Substitutions in a Minibinder Against a Halobacillus HNH Endonuclease

The starting design is an 88-residue minibinder that lays two helices against an HNH endonuclease from Halobacillus, or possibly one domain of it. All structures and binding effects described here, however plausible, are computed rather than measured.

Target sequence: MSDLKLTIELGKPAYAQNKTVRNSIPRSLWNALRHHLLEKSDYKCQICGFAGGEKLQAHEVWEYDEEKFLLILKDVQSLCKSCHDLKHIRHVEHRIKDRQKRDFVMKNLMKHFMRVNGCTENEFRMHYRNQSAKNKASQVNRSLDDLIEKREDLKREAFLLDQDWRFVIAENLPYEEKIKSHLSKKGLLYER

Starting design: MEEELKEFIEGARDMIKEIEEFLENVVKFLNKLLDQLEKSSDLEEMLEIIELMQETIELSQIMAKIMFPDLESEIMHFKNEVEEEIDQ

Modelled complex:
Amino acid sequence: MSDLKLTIELGKPAYAQNKTVRNSIPRSLWNALRHHLLEKSDYKCQICGFAGGEKLQAHEVWEYDEEKFLLILKDVQSLCKSCHDLKHIRHVEHRIKDRQKRDFVMKNLMKHFMRVNGCTENEFRMHYRNQSAKNKASQVNRSLDDLIEKREDLKREAFLLDQDWRFVIAENLPYEEKIKSHLSKKGLLYER
Amino acid sequence: MEEELKEFIEGARDMIKEIEEFLENVVKFLNKLLDQLEKSSDLEEMLEIIELMQETIELSQIMAKIMFPDLESEIMHFKNEVEEEIDQ
């Protein structure tokens, strides 16, 4: 197992795509959390140390329990744009339609990954491939023929999508009690 | 922000088009199966066609459930970018 400082998070499953704490609480509460984290990180990216100031982005770190249907918020990190874009590299790649611009941006993100981790291009490509493999349903071609061939993977994803997913919030998170209160009022908080 | 908006719009339009094309293909395939069913005189063949129609509909509903969250996620990511610009 590689001990990379900066990792890609490509395995976001369909059931988690729109279920985040950021989008489940008031914007003012999210901003308070974000600003608290900026101060805690001394306004520097928590992965690469870049002094991004107030432009640092708050990034939610997730774990998923597919047996208990839990969305486990493990951490919220203050990240620079490059580290944050690498976390969501598939989204960045999809958003840029011009091939030349996309290749340039992707190459720069790869270089950033390599510099931060002290690793090779092959190690980047292997990590990207390994992270891409974590969500089998996302690999299904959207053609009718591929649907039939991979129907069991799709049925599992649909099953997980239909479940009543609940949040678990990290104990050391600033504003934990206010966040839990808002989630509980919406019926989104897991009761242990 | 102007360039980011353009990229979002183009990406979102492409995703909407993918959904439209997928559904059009499903509709075309189901109509082909109906044509085959209309011509069939063998009950076992008819049952096979009916069961394929049922499976196609089920799988198409599943794919739609996956495709719409993808579009919603793209919208959510852009919403977050706009909020960050406002709050800075």

The binder's second helix supplies most of the interface. Its Leu59, Ile62 and Met63 cover a largely hydrophobic surface around target Leu147 and Leu154, while its more polar later turns meet target Gln17, Asn18, Arg22 and His91. The first helix adds Phe22 and Phe29 beside the target's leucines and pairs acidic side chains with target Lys97, Lys101 and Arg142. Each mutant is made from, and compared with, the working design, meaning the best so far.

1. Leu59 to Val with Lys65 to Glu, both in the second helix, leaves the prediction about level. Valine still touches target Leu147 and Ile148, exchanging Arg151 for Leu154. The salt bridge from position 65 to target Asp162 disappears, as do several contacts with target Arg142, but a new bridge between binder Glu58 and target Lys155 may compensate. The working design is unchanged.

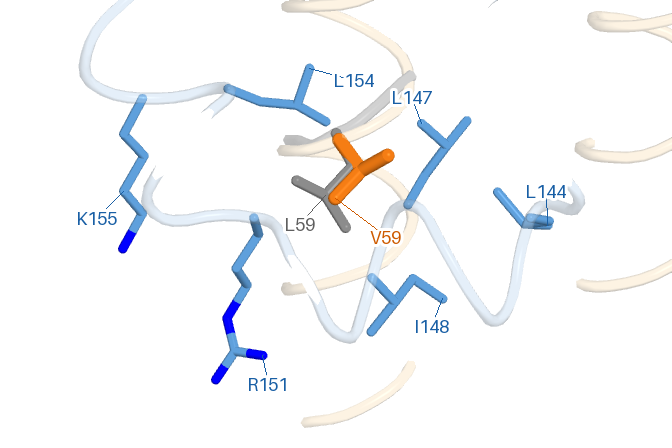
Leu59 to Val beside target Leu147, Ile148 and Leu154, with the old side chain gray, the new one orange and target residues blue. Here and below, any dashes link polar atoms that lie close in one sampled model; the text goes by what most predictions agree on, which may be fewer bonds.

2. Met76 to His with Glu83 to Tyr, farther along that helix, makes little predicted difference and is not kept. Histidine stays against target Asn23 but leaves Asn18, and tyrosine rests on target Arg27 without the former salt bridge to Arg22. Neither original side chain seems essential.

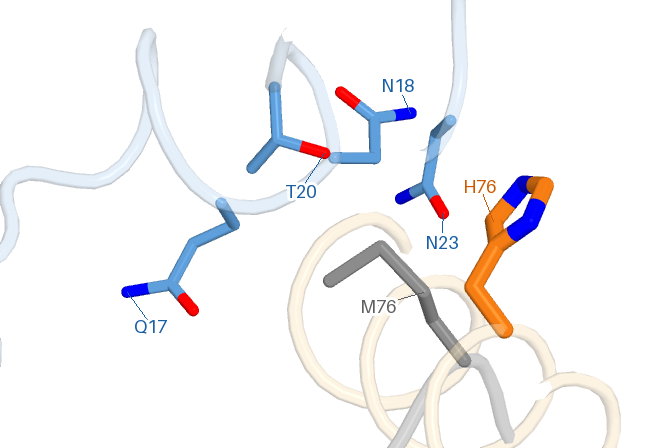
Met76 to His near target Asn18 and Asn23.

3. Leu59 to Lys with Lys65 to Arg comes out behind in the prediction. The model cannot place this mutant reliably, so its contacts offer no explanation. A plausible cost is the charge introduced where leucine lies against target Leu147 and Ile148, close to the positive Arg151.

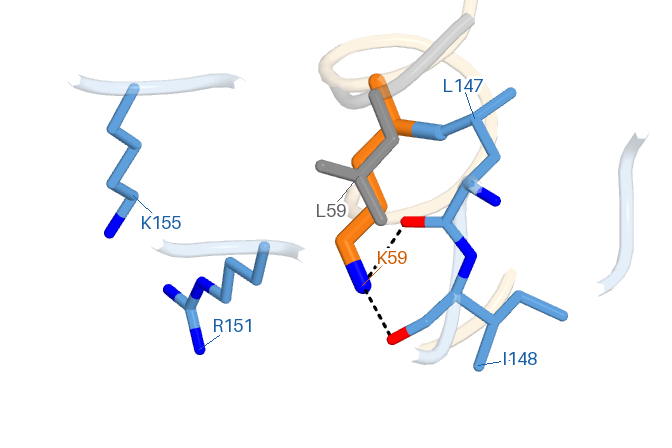
Leu59 to Lys with target Leu147, Ile148, Arg151 and Lys155.

4. Glu72 to Lys with Met76 to Gln, in the second helix, is about as likely to bind as the working design, by the model. Lysine touches target Asn18 without glutamate's hydrogen bond, while glutamine gains one to target Asn23. Binder Pro69 also picks up a backbone hydrogen bond with target Asn18. The exchanges appear to balance, and neither substitution is retained.

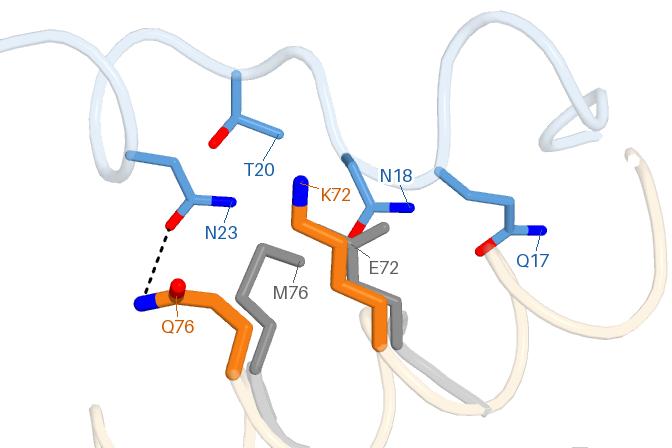
Glu72 to Lys and Met76 to Gln beside target Asn18 and Asn23.

5. Glu7 to Ala in the first helix, with Glu74 to Arg in the second, produces no clear shift in the prediction and is set aside. Alanine remains against target Arg95 but cannot bridge to Lys101. Arginine gives up the hydrogen bond to target His91 and only grazes His94, suggesting that both lost polar contacts are dispensable here.

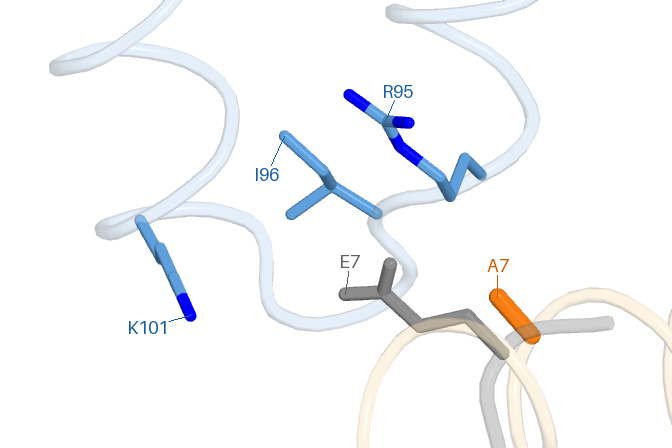
Glu7 to Ala near target Arg95, Ile96 and Lys101.

6. Phe22 to Leu in the first helix, with Ser60 to Gly in the second, ties in the prediction, so the working design stands. The smaller leucine only brushes target Leu147, and glycine loses serine's marginal contact with it. A leucine may supply enough hydrophobic bulk at position 22 even without close contact.

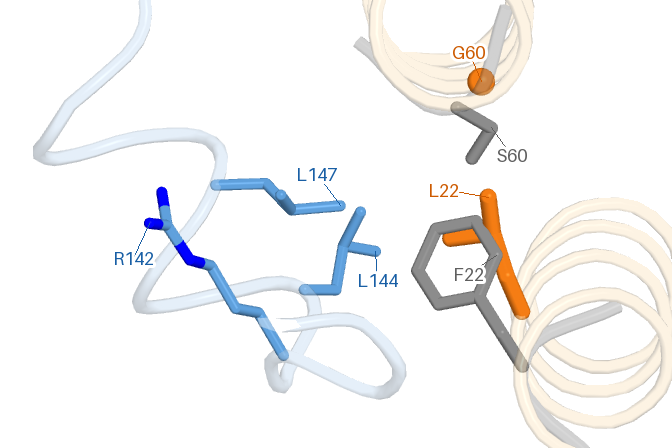
Phe22 to Leu and Ser60 to Gly with target Arg142, Leu144 and Leu147.

7. Lys65 to Arg with Ile66 to Leu, neighbors in the second helix, comes out ahead in the prediction and becomes the working design. Arginine preserves the salt bridge to target Asp162 and also lies against Leu161. Leucine keeps contact with target Glu157 and adds a backbone hydrogen bond with Arg142, although binder Glu18 loses its bridge to that residue. A closer local fit probably helps, but the two contributions cannot be separated.

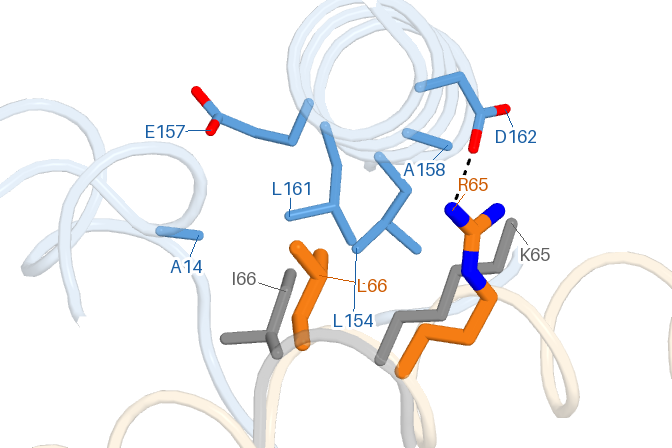
Lys65 to Arg and Ile66 to Leu beside target Glu157, Leu161 and Asp162.

8. Arg65 to Gln with Glu72 to Lys is less likely to bind, by the model, and is dropped. Glutamine loses the bridge to target Asp162 and scarcely reaches Leu161, while lysine forfeits the hydrogen bond to target Asn18. Mutants 1 and 4 tolerate similar polar losses separately, so the cost may lie in combining them or in removing arginine's added packing.

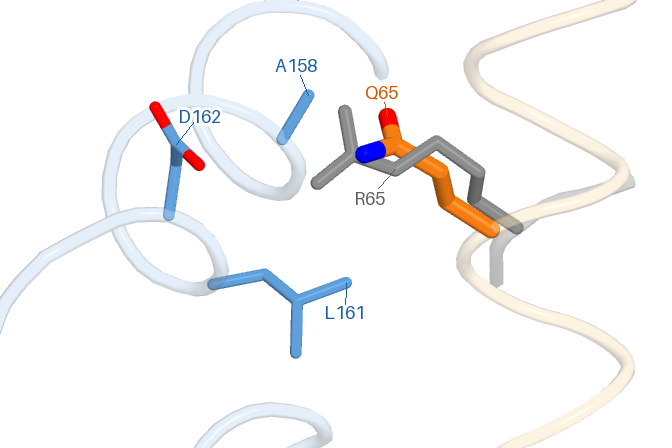
Arg65 to Gln near target Ala158, Leu161 and Asp162.

9. Phe22 to Asn with Glu72 to His falls far behind in the prediction. No dependable bound arrangement emerges to show what becomes of their contacts with target Leu147 and Asn18. A small polar residue at position 22 may disrupt hydrophobic packing that leucine can sustain, though the histidine could also contribute.

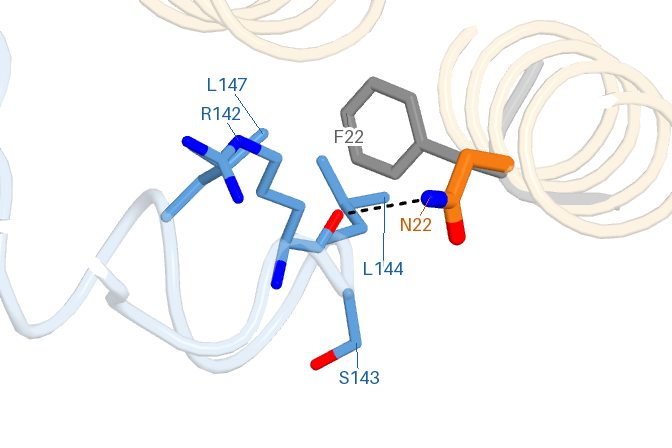
Phe22 to Asn with target Arg142, Ser143, Leu144 and Leu147.

10. Asp14 to Trp in the first helix, with Glu84 to Asp late in the second, is more likely to bind, by the model, and both are carried forward. Tryptophan replaces a salt bridge to target Lys97 with packing against that residue. The shorter aspartate keeps the bridge to target Arg22 but loses the hydrogen bond to Gln57. A broad ring may suit lysine's long hydrocarbon stem, although either substitution could account for the gain.

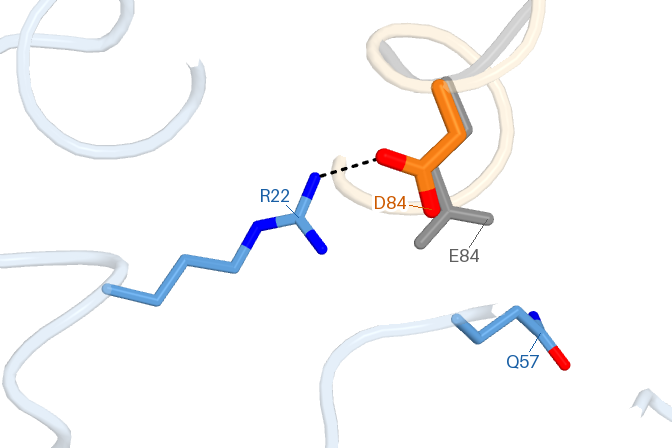
Glu84 to Asp beside target Arg22 and Gln57.

11. Leu59 to Phe with Glu74 to Asp comes out behind the new working design in the prediction. Phenylalanine keeps leucine's partners and reaches target Lys155, which binder Ile62 no longer touches. Aspartate preserves the contacts with target His91. The ring may crowd its neighbors, but these modest changes do not clearly explain the result.

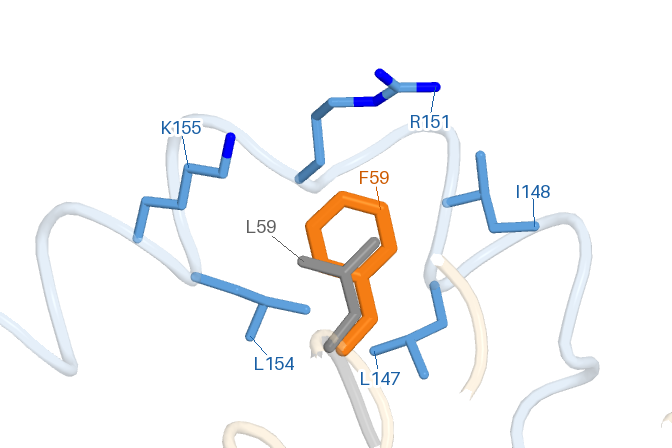
Leu59 to Phe among target Leu147, Ile148, Arg151 and Lys155.

12. Met67 to Gln with Glu72 to Gln, both in the second helix, lowers the modelled likelihood of binding and is not adopted. Gln72 still touches and hydrogen-bonds to target Asn18, whereas Gln67 nearly loses methionine's contact with target Arg142. Reduced nonpolar packing is a possible cause, as is removing a negative charge opposite a target surface rich in basic residues.

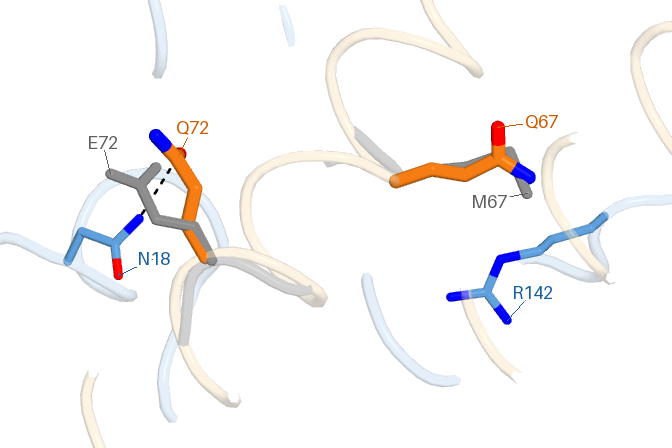
Met67 to Gln and Glu72 to Gln with target Arg142 and Asn18.

13. Phe29 to Tyr in the first helix, with Gln88 to Arg at the binder's tail, leaves the prediction much the same and is not kept. Tyrosine rests on target Leu144 as phenylalanine does. Arginine settles against target Glu54 and Lys55 and hydrogen-bonds to the backbone of the former, but binder His77 parts from target His91, perhaps cancelling any benefit.

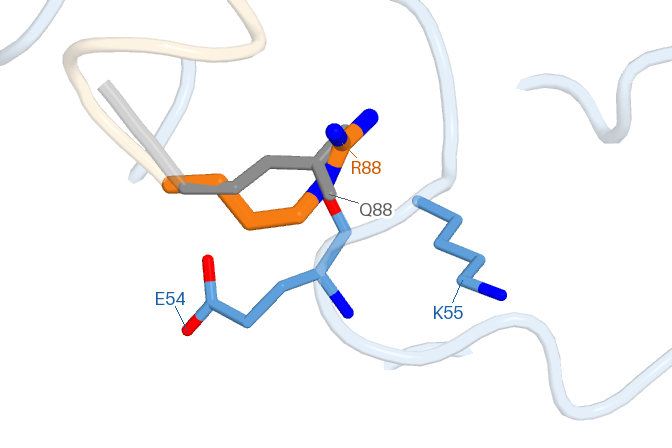
Gln88 to Arg beside target Glu54 and Lys55.

14. Glu7 to Trp with Leu59 to Glu trails the working design in the prediction. Tryptophan lies against target Arg95 and Ile96, but binder positions 3 and 7 lose their bridges to target Lys101. Glu59 pairs with target Arg151 while leaving Ile148. That salt bridge may not repay the cost of placing a charge on a hydrophobic surface.

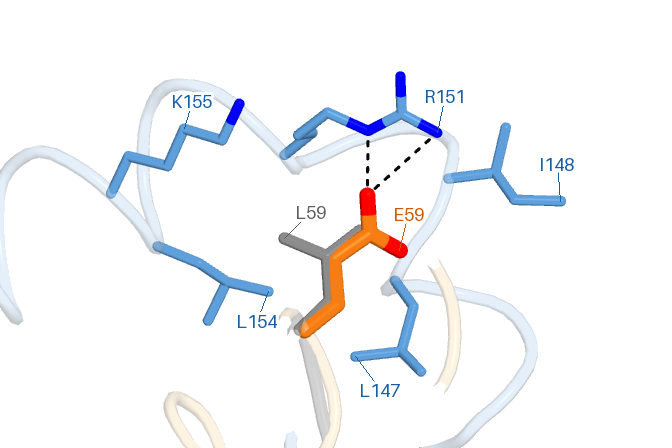
Leu59 to Glu among target Leu147, Ile148 and Arg151.

15. Phe22 to Val, with Asp70 to Gln in the second helix, is less likely to bind, by the model, and is discarded. Valine touches target Arg142 instead of Leu147, and binder Met63 separates from target Leu154. Position 70 loses only a glancing contact with target Gln17, so insufficient bulk at position 22 is the likelier, though unproven, explanation.

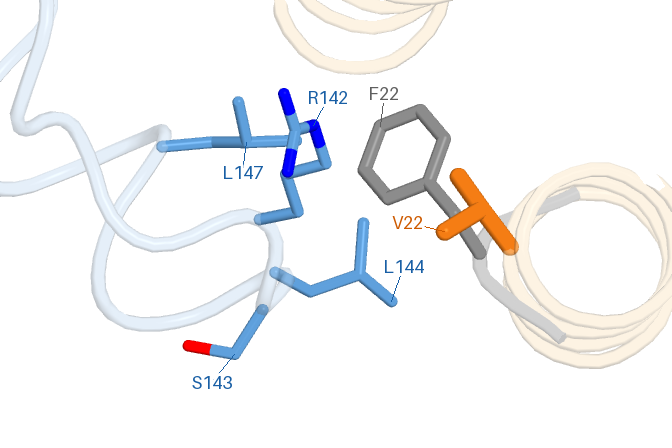
Phe22 to Val near target Arg142, Leu144 and Leu147.

16. Asn80 to Ser with Glu81 to Asp, late in the second helix, comes out even in the prediction, leaving the working design in place. Serine gives up asparagine's hydrogen bonds to target Arg22, while aspartate maintains the bridge to target Arg95. Binder Glu83 and Asp84 may engage target Arg22 well enough without position 80.

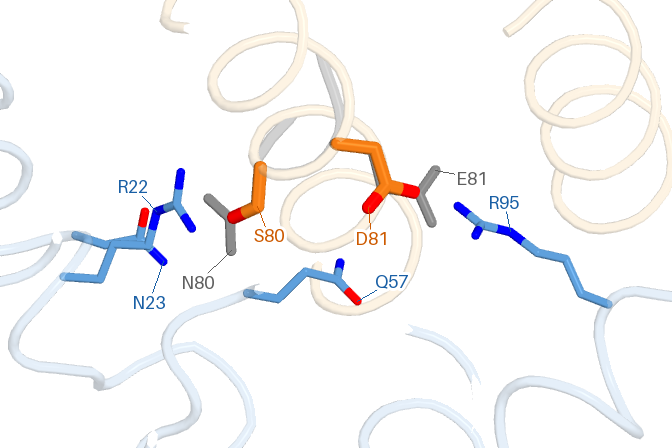
Asn80 to Ser and Glu81 to Asp with target Arg22 and Arg95.

17. Pro69 to Ile with Glu74 to Phe, both in the second helix, comes out far ahead in the prediction and becomes the working design. Isoleucine keeps proline's contact with target Gln17, reaches Leu161 and forms a backbone hydrogen bond with Asn18. Phenylalanine trades a hydrogen bond to target His91 for packing across His91, His94 and Arg95. Replacing proline may regularize the helix, and an aromatic ring suits the flat faces of histidine and arginine, but neither effect is isolated.

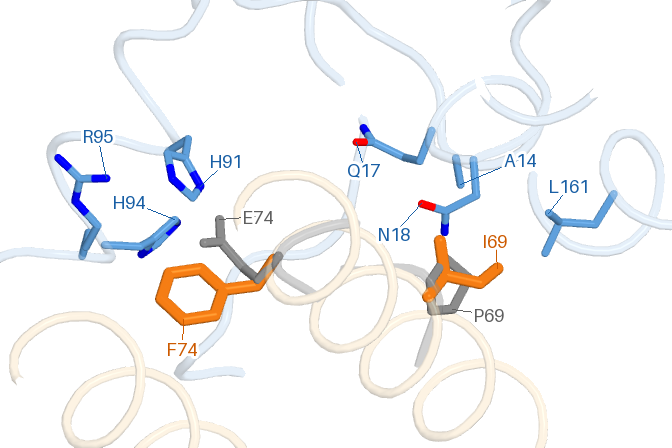
Pro69 to Ile and Glu74 to Phe with target Gln17, Asn18, His91, His94, Arg95 and Leu161.

18. His77 to Glu with Asn80 to Glu, in the same helix, has no clear predicted effect and is not retained. Glu77 preserves the hydrogen bond to target His91 but leaves His88. Glu80 keeps the packing and backbone hydrogen bond with target Arg22, losing the side-chain bond. The added charges form no new salt bridge, which may explain why they bring no advantage.

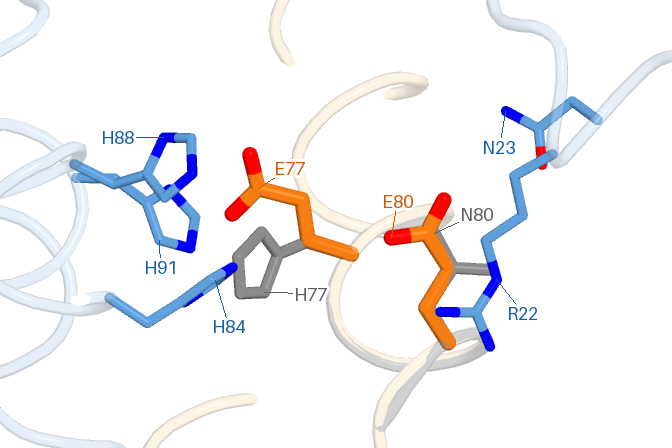
His77 to Glu and Asn80 to Glu near target Arg22, His88 and His91.

The best design overall is mutant 17, which comes out far ahead of the start in the prediction and has a confidently modelled interface. It carries Asp14 to Trp, Lys65 to Arg, Ile66 to Leu, Pro69 to Ile, Glu74 to Phe and Glu84 to Asp.

Final design: MEEELKEFIEGARWMIKEIEEFLENVVKFLNKLLDQLEKSSDLEEMLEIIELMQETIELSQIMARLMFIDLESFIMHFKNEVEDEIDQ

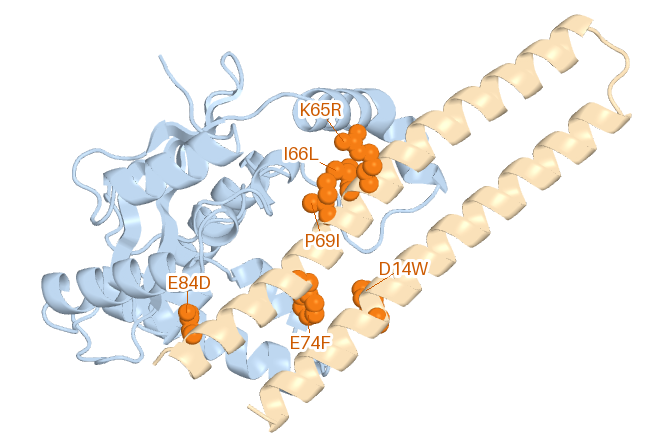
The final complex, with the target pale blue, the binder pale orange and side chains that differ from the start as orange spheres.

Against this target, the predictions favor hydrophobic cover over its Leu144, Leu147 and Leu154. On the binder, this means a medium aliphatic residue at 59, phenylalanine or leucine at 22 and an aromatic ring at 29, alongside Ile62 and Met63. They also favor Arg65 with Leu66 near target Glu157 to Asp162, Trp14 on target Lys97 together with Asp84, and above all Ile69 with Phe74, which meet target Gln17 and the surface around His91. The evidence supports these as pairs. Acidic binder residues at 81, 83 and 84 complement target Arg95 and Arg22, although positions 76, 77, 80 and 83 tolerate change.

The predictions weigh against charge or an aromatic ring at binder position 59, small or polar side chains at 22, and glutamine at 65 or 67 when Glu72 is also replaced, each judged alongside a second substitution. Overall, they favor well-fitted packing, including against the target's basic side chains, over simply adding charged contacts.